Designing a minibinder against an acyl-CoA thioester hydrolase from Actinomycetes

Target sequence: MQYEITTEATPEQPAPLDVPVPVRWTDLDAYGHVNNAAMVRLLEEARIAAFWQPPAEQIALGAQPPPAALPISGAGAELSTVIASQRVEYVRQLDHRRDGVVVRLWLSRIGGASLTADYLVLTRDDPEGAAPYARARTVMVLVDAETGSPVRFDAEVRASLRAFTGEPLVFRD

Starting binder: SIIKRFSNSNLSESQLRRVLWQLRVYVDDEDDIIELLDAIQKQVEAGKAYKIHAKVNGKEFTFLV

Predicted complex (target, then binder):
Amino acid sequence: MQYEITTEATPEQPAPLDVPVPVRWTDLDAYGHVNNAAMVRLLEEARIAAFWQPPAEQIALGAQPPPAALPISGAGAELSTVIASQRVEYVRQLDHRRDGVVVRLWLSRIGGASLTADYLVLTRDDPEGAAPYARARTVMVLVDAETGSPVRFDAEVRASLRAFTGEPLVFRD
Amino acid sequence: SIIKRFSNSNLSESQLRRVLWQLRVYVDDEDDIIELLDAIQKQVEAGKAYKIHAKVNGKEFTFLV
């Protein structure tokens, strides 16, 4: 391996997170492009990969929590997320790729019980994010799975999530 | 685990997890990832945030830690 590493001290937050997501043949339309509904599926897979704690049995088998995994307070607590709103801007047509896509994901807002996630849909060939396939924004609310009531983030969780905050995307309209 | 292997490095546990995550997106070989992580941790001071620029086999990528 040939490499160069340079480092620069910065006050910037350590966002975004790059999430590899496979593209499935069933994601394609008749023209060989990822259809609009499948793009939403790719965003969902990225959120799950970035934020969901693996089940305890999978952790025992060696699964690693992602860097932005939401800590679930208390054993036996059952929490869920509800999508309050979602916006997707389709920039370029995405074809099937054996290497999938890279979804660049960060938080543009942390509320009391809500998170706003911003996304760029990229590929491994565009690590700088110069030519996205899509831009997106999702507002999520953390809820008690049984009651559906919002559950507030405690201070420790909020502090850990700040490490993934970044500037909001600018959409065309 | 790689996290435990680098527990005494200049990177905090959260920084280690983030570096590993980002490297695994763009670098396929695990021995190469370990070598890159070692190079990164030697260039940083504990308790500070950094912008990392990596050039690996001609491919360039940048991330924050």
């Amino acid at each position: 391996m040939q490499y160069e590493i340079t480092t620069e001290a910065t006050p910037e937050q350590p966002a975004p997170l790059d999430v590899p997501v496979p593209v499935r043949w069933t994601d394609l339309d008749a023209y060989g492009h990822v259809n609009n509904a499948a793009m939403v599926r790719l965003l969902e897979e990225a959120r799950i990969a970035a934020f969901w704690q693996p089940p305890a049995e999978q952790i025992a088998l060696g699964a690693q929590p992602p860097p932005a995994a939401l800590p679930i307070s208390g054993a036996g607590a059952e929490l869920s997320t509800v999508i309050a709103s979602q916006r997707v801007e389709y920039v370029r047509q995405l074809d099937h790729r054996r290497d999938g896509v890279v979804v660049r994901l960060w938080l543009s807002r942390i509320g009391g019980a809500s998170l706003t996630a911003d996304y760029l849909v990229l590929t491994r060939d565009d690590p700088e994010g110069a030519a996205p396939y899509a831009r997106a924004r999702t507002v999520m609310v953390l809820v008690d799975a049984e009651t559906g009531s919002p559950v507030r983030f405690d201070a420790e969780v909020r502090a850990s999530l700040r490490a993934f905050t970044g500037e909001p995307l600018v959409f065309r309209d | 685990s790689i996290i435990k292997r680098f527990s005494n490095s200049n990177l905090s546990e959260s920084q280690l997890r983030r570096v590993l995550w980002q490297l695994r997106v763009y670098v396929d070989d695990e021995d190469d990832i370990i070598e890159l992580l070692d190079a990164i941790q030697k260039q940083v001071e504990a308790g500070k945030a950094y912008k990392i620029h990596a050039k690996v086999n001609g491919k360039e990528f940048t991330f924050l830690v």

Every structure here was predicted, and every statement about binding was inferred from those predictions, with nothing measured.

1. Lysine in place of Arg18 and arginine in place of Gln22, both in the binder's second helix, left the ranking about where it was. Arg18 had hydrogen-bonded to the backbone of target Pro14 and Pro16, whereas lysine found no steady partner. Arg22 traded glutamine's hydrogen bonds with target Asp18 for a salt bridge, but lay near the like charge of target Arg104. Gains and losses may have cancelled, and the starting binder remained the parent sequence.

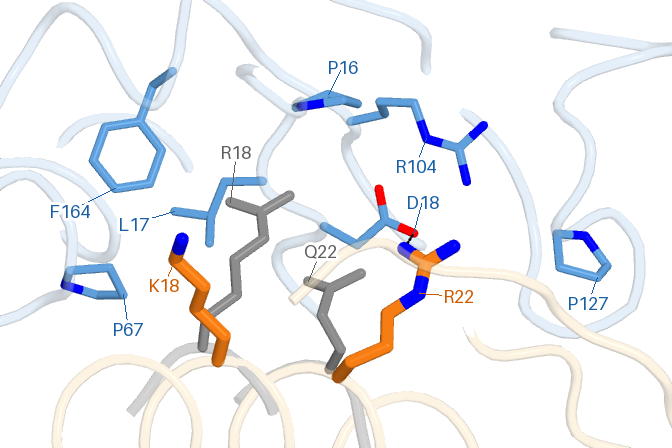
Lysine in place of Arg18 and arginine in place of Gln22 near target Pro16, Asp18 and Arg104, with old side chains gray, new ones orange and target residues blue. Only one of the repeated predictions is pictured each time, with dashes for its possible hydrogen bonds; the discussion ignores those that don't recur across predictions.

2. With aspartate in place of Glu35 and methionine in place of Gln43, in the third helix, the modelled interface was essentially unchanged. The shorter aspartate lost target Tyr3 and only grazed Met1. Methionine gave up a hydrogen bond to the backbone of target Ile5 but lay along Ile5, Thr6 and Thr7, so nonpolar contact may have compensated. Neither mutation was kept.

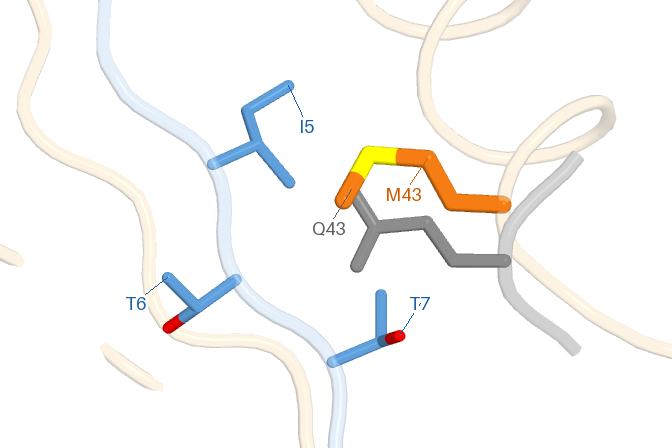
Methionine in place of Gln43, beside target Ile5, Thr6 and Thr7.

3. Arginine in place of Lys59 and alanine in place of Leu64, in the second strand, made no appreciable computed difference. Arg59 gained a salt bridge to target Asp125 while approaching the positive Arg124. Leucine had covered target Glu12, Gln13 and Pro14, and alanine reached only Gln13, which suggested that this loop contact mattered little. The parent sequence stood.

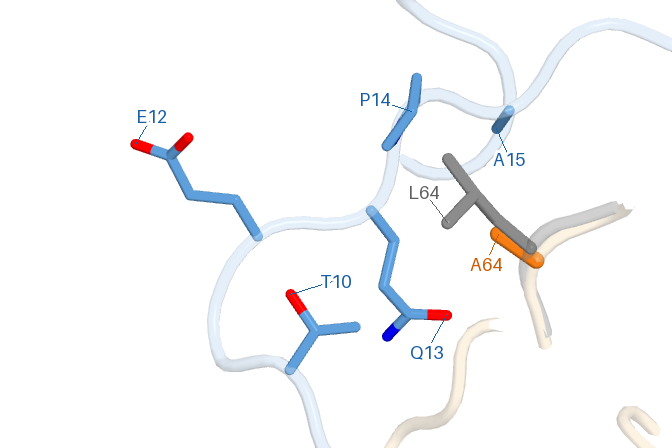
Alanine in place of Leu64, with the target loop from Thr10 to Ala15.

4. A mutant with histidine in place of Ala49, just before the first strand, and arginine in place of His53, within it, ranked higher. Both positions kept their backbone hydrogen bonds, to target Thr10 and Thr6 respectively. The histidine added contact with target Pro14, and the long, positive arginine reached Glu128 to form a salt bridge. Either could have helped, and both passed into the new parent sequence.

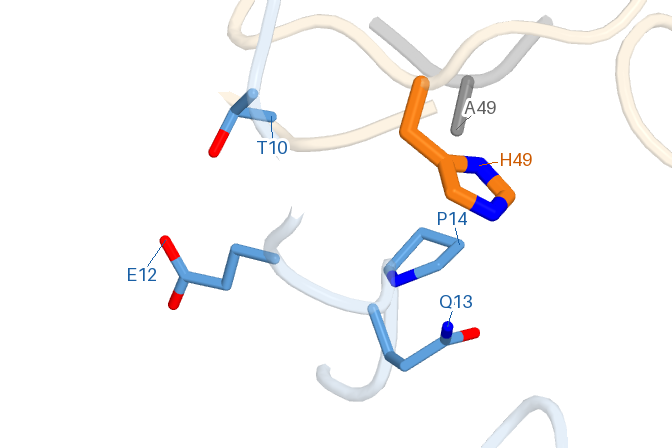
Histidine in place of Ala49, near target Thr10, Glu12 and Pro14.

5. Methionine in place of Trp21 in the second helix, together with aspartate in place of Asn57 in the loop after the first strand, was computed to be unfavorable. Tryptophan had rested against target Leu17, Pro66 and Pro67 and hydrogen-bonded to the backbone of Asp18. Methionine picked up Val19 but lost Pro66 and the hydrogen bond. Asp57 preserved the bonds to target Gln2 and added contact with Met1, making the missing indole ring the likelier cause. The mutant was dropped.

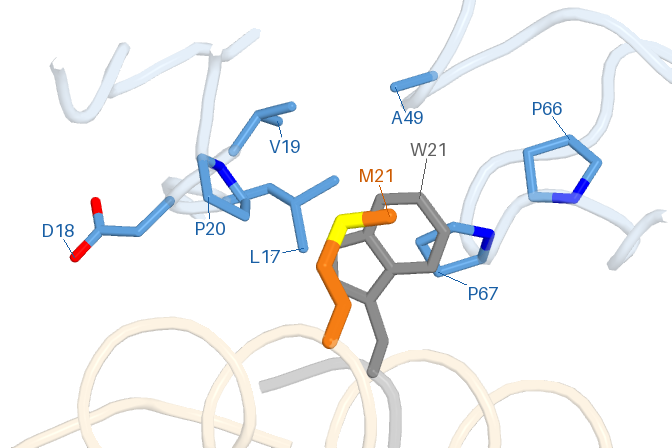
Methionine in place of Trp21, among target Leu17, Val19, Pro66 and Pro67.

6. Lysine in place of Arg18, now with leucine in place of Ile52 in the first strand, was far less likely to bind, by the model. The binder could not be placed reliably, so there were no new contacts to read. In the parent sequence, Arg18 had engaged target Pro14, Pro16 and Phe164, and Ile52 had touched Thr7. Since Lys18 was tolerated in mutant 1, suspicion fell on leucine, which lacks the beta-branching that suits a strand. Neither was retained.

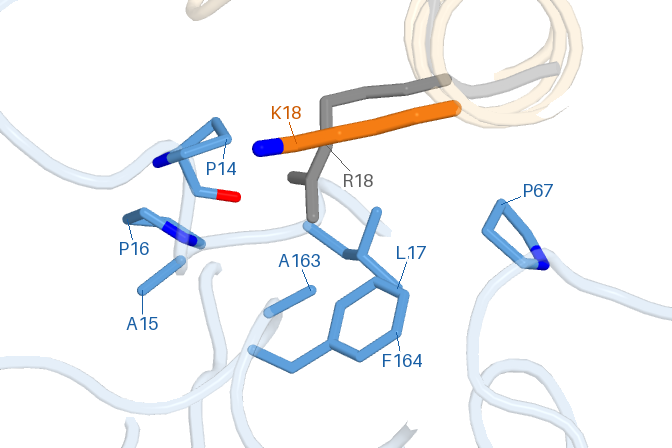
Lysine in place of Arg18, superimposed on the parent sequence's pose, near target Pro14, Pro16 and Phe164.

7. The modelled interface deteriorated sharply with glutamine in place of Tyr26, in the second helix, and glutamine in place of Glu60, in the second strand. Tyrosine had both leaned on target Asp18 and hydrogen-bonded to it, while Gln26 merely brushed Arg124. Position 60 hardly met the target in either form. The loss of the aromatic ring and its hydroxyl was the more plausible explanation, and the parent sequence was kept.

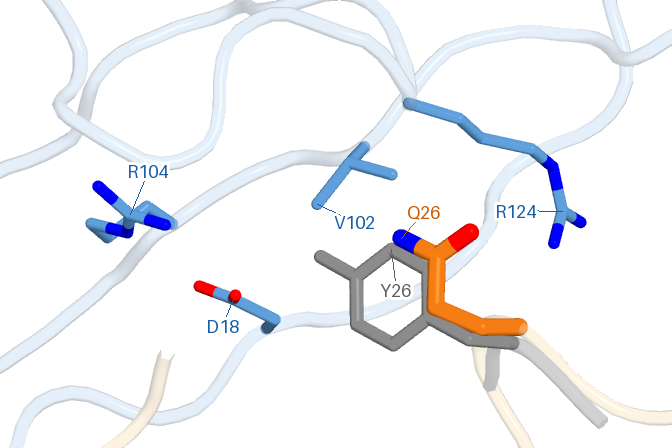
Glutamine in place of Tyr26, with target Asp18, Arg104 and Arg124.

8. Leucine in place of Ala39 in the third helix and threonine in place of Val56 in the first strand gave a mutant expected to be a weaker binder. Alanine had fitted against target Tyr3, but leucine only skimmed Ile5. Threonine exchanged valine's contact with target Met1 for Tyr3 and a hydrogen bond to the Gln2 backbone. Binder Ile40 and Gln43 also lost interactions with target Ile5, as though added bulk had shifted the helix. Both mutations were discarded.

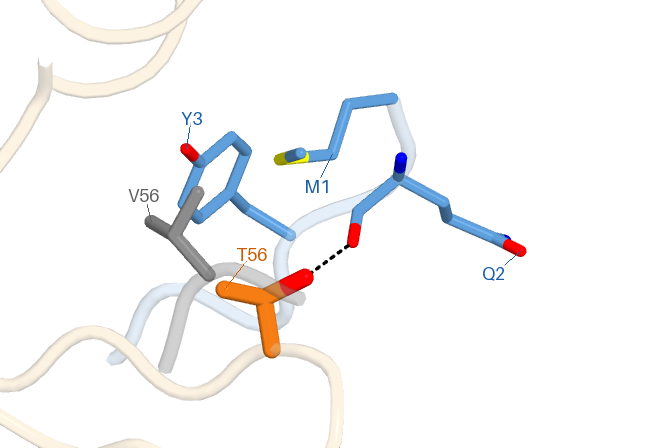
Threonine in place of Val56, beside target Met1, Gln2 and Tyr3.

9. Aspartate in place of Gln22 and aspartate in place of Glu60 ranked lower. Glutamine's hydrogen bonds to target Asp18 disappeared, and Asp22 made no lasting contact, while position 60 stayed peripheral. Binder Arg18 also let go of target Pro14 and Phe164. A carboxylate close to the target's Asp18 may have been repelled, and the mutant was not pursued.

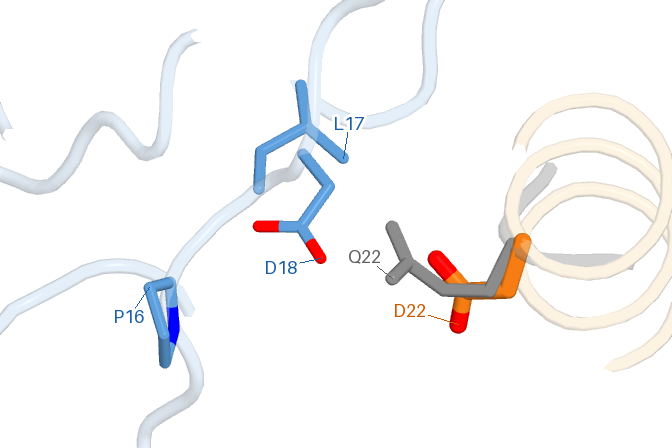
Aspartate in place of Gln22, near target Pro16, Leu17 and Asp18.

10. Tyrosine in place of Val25 in the second helix, with phenylalanine in place of Lys51 in the first strand, was computed to be strongly unfavorable. Valine had sat against target Asp18 and Pro20, its backbone bonded to Arg124, and tyrosine kept only Pro20. Neighboring Trp21 and Tyr26 lost their hydrogen bonds to target Asp18, suggesting that the ring was too large. Phe51 kept the backbone pairing with target Glu8 but swapped a salt bridge to Glu128 for contact with Pro127, which may also have cost something. The parent sequence stayed.

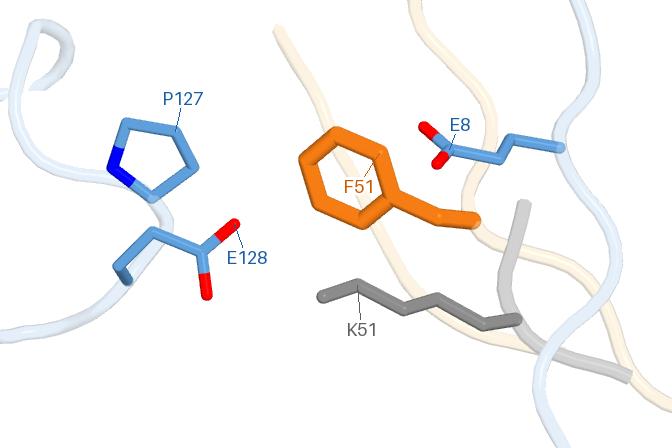
Phenylalanine in place of Lys51, with target Glu8, Pro127 and Glu128.

11. With alanine in place of Arg17 in the second helix and lysine in place of Leu36 in the third, the mutant ranked far lower. No trustworthy bound arrangement emerged. Arg17 had hydrogen-bonded to target Gln64, and Leu36 had nestled among Met1, Tyr3 and Ile5. Burying a charge in that hydrophobic patch would probably be costly, although the mutations were not tested apart. Both were rejected.

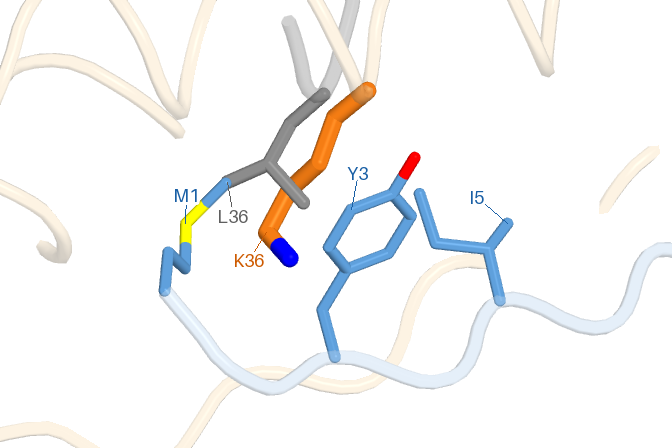
Lysine in place of Leu36, superimposed on the parent sequence's pose, beside target Met1, Tyr3 and Ile5.

12. Asparagine in place of Gln22 and aspartate in place of Asn57 produced a mutant more likely to bind, by the model. Asp57 again held target Gln2 and added Met1, and binder Lys59 gained a salt bridge to target Asp125. Yet Asn22 lost the bonds to target Asp18, and binder Arg18 lost those to Pro14 and Pro16, so the contacts explained the gain poorly. The result did suggest that mutant 9 had suffered from charge more than from a shorter side chain. This became the parent sequence.

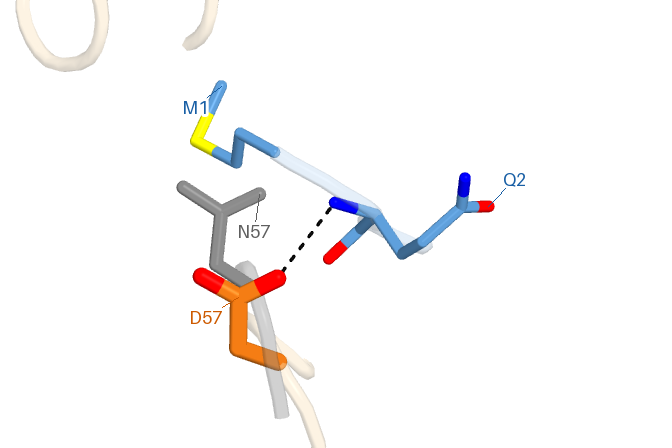
Aspartate in place of Asn57, next to target Met1 and Gln2.

13. Methionine in place of Trp21, this time with serine in place of His49, was expected to be a much weaker binder. Methionine touched target Val19 and Pro67 but lost Leu17, Pro66 and the hydrogen bond to Asp18. Binder Tyr26 lost its hydrogen bonds too. Serine reproduced histidine's contacts with target Thr10 and Glu12, so the evidence again pointed to the tryptophan, and the mutant was set aside.

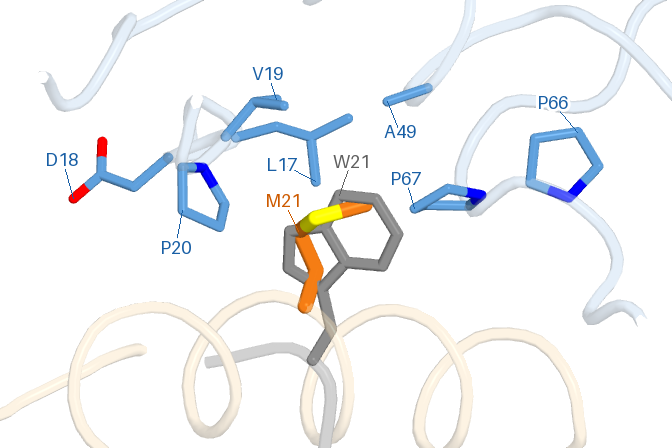
Methionine in place of Trp21, with target Leu17, Asp18, Val19, Pro66 and Pro67.

14. Serine in place of His49 and arginine in place of Lys51 were computed to be roughly neutral. The backbone bonds to target Thr10 and Glu8 survived, as did the contact with Glu12, as might be expected where the main chain does the pairing. This further implicated Met21 in mutant 13. The parent sequence was unchanged.

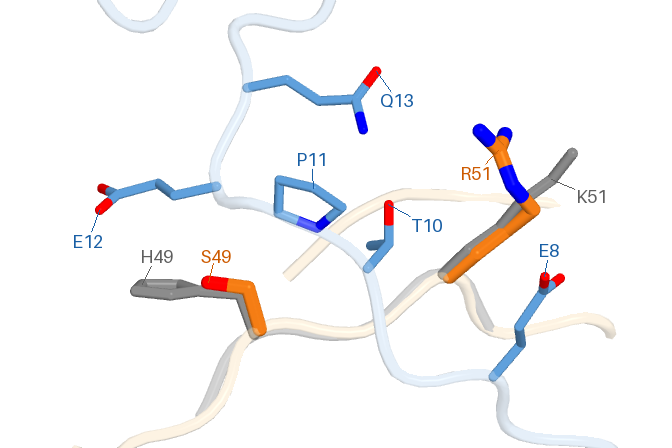
Serine in place of His49 and arginine in place of Lys51, along target Glu8, Thr10 and Glu12.

15. Alanine in place of Val25 and alanine in place of Leu64 made the modelled interface deteriorate markedly. Ala25 still met target Asp18 and Arg124 but could not reach Val102. Ala64 lost target Gln13 and scarcely met Ala15. Because Ala64 had been tolerated in mutant 3, the gap left at position 25 was the likelier problem. Neither mutation went forward.

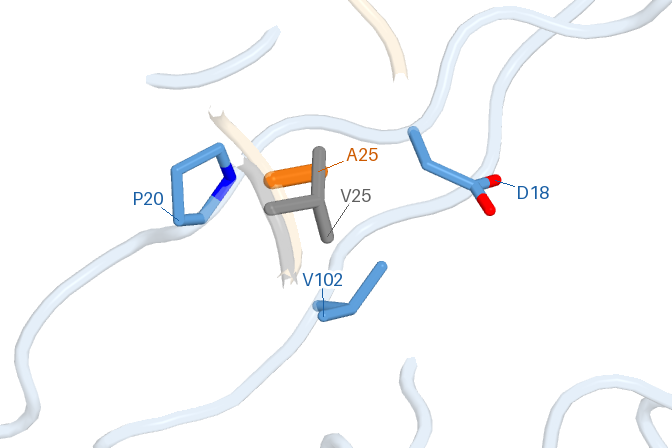
Alanine in place of Val25, with target Asp18, Pro20 and Val102.

16. Valine in place of Ile52, with alanine in place of Leu64, ranked lower. Both isoleucine and valine lay only loosely against target Ile5, Thr6 and Thr7, and Ala64 drew back from Gln13 and Ala15. These contacts offered little explanation. As valine is also beta-branched, this result and mutant 6 suggested that isoleucine's exact shape mattered, perhaps within the binder's own core. The parent sequence was retained.

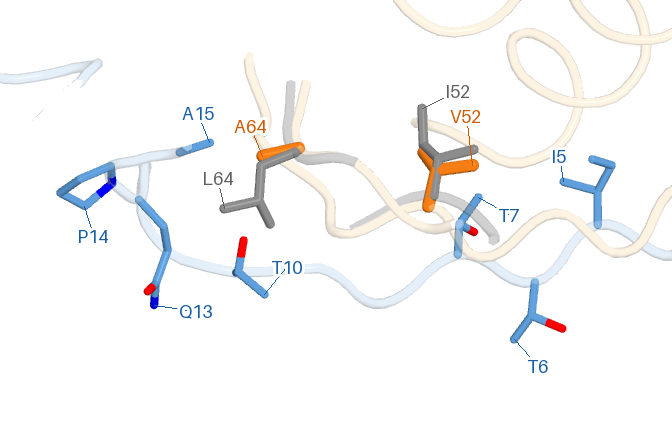
Alanine in place of Leu64 and valine in place of Ile52, near target Ile5, Thr7, Gln13 and Ala15.

17. Arginine in place of Lys51, with alanine in place of Leu64, ranked level with the parent sequence and did not replace it. Arg51 added a salt bridge to its backbone pairing with target Glu8, while Ala64 again lost Gln13. The tolerance of Ala64 here supported the view that positions 25 and 52 lay behind the results for mutants 15 and 16.

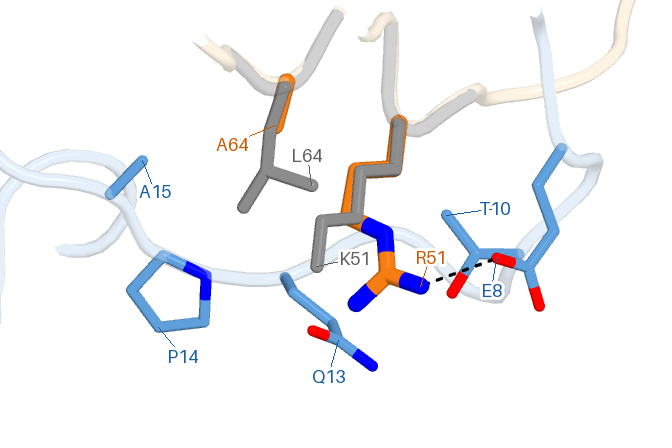
Arginine in place of Lys51 and alanine in place of Leu64, near target Glu8, Gln13 and Ala15.

The best design was mutant 12, carrying Asn22, His49, Arg53 and Asp57. It ranked above the starting binder and had a confidently predicted interface.

Final binder: SIIKRFSNSNLSESQLRRVLWNLRVYVDDEDDIIELLDAIQKQVEAGKHYKIRAKVDGKEFTFLV

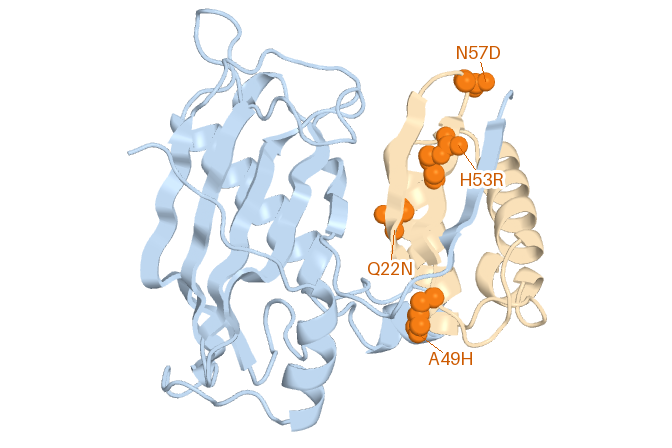
The final complex, with the target pale blue, the binder pale orange and side chains that differ from the start shown as orange spheres.

The predictions favored a binder whose backbone, from positions 49 to 57, paired with target Gln2 through Thr10, and whose third helix covered Met1, Tyr3 and Ile5 with hydrophobic Leu36 and Ile40 and a small Ala39. On the second helix, they favored tryptophan at 21 against target Leu17, Pro66 and Pro67, valine at 25 against Val102, and tyrosine at 26 bonded to Asp18. Isoleucine was preferred at binder position 52, as was a positive residue at 51, while 49 and 64 tolerated smaller side chains.

Because mutations came in pairs, these assignments remained inferences. The changes to avoid, by the model, were removing either aromatic ring at 21 or 26, enlarging or shrinking Val25, crowding position 39, placing a charge at 36, and putting an acid at 22 near the target's Asp18.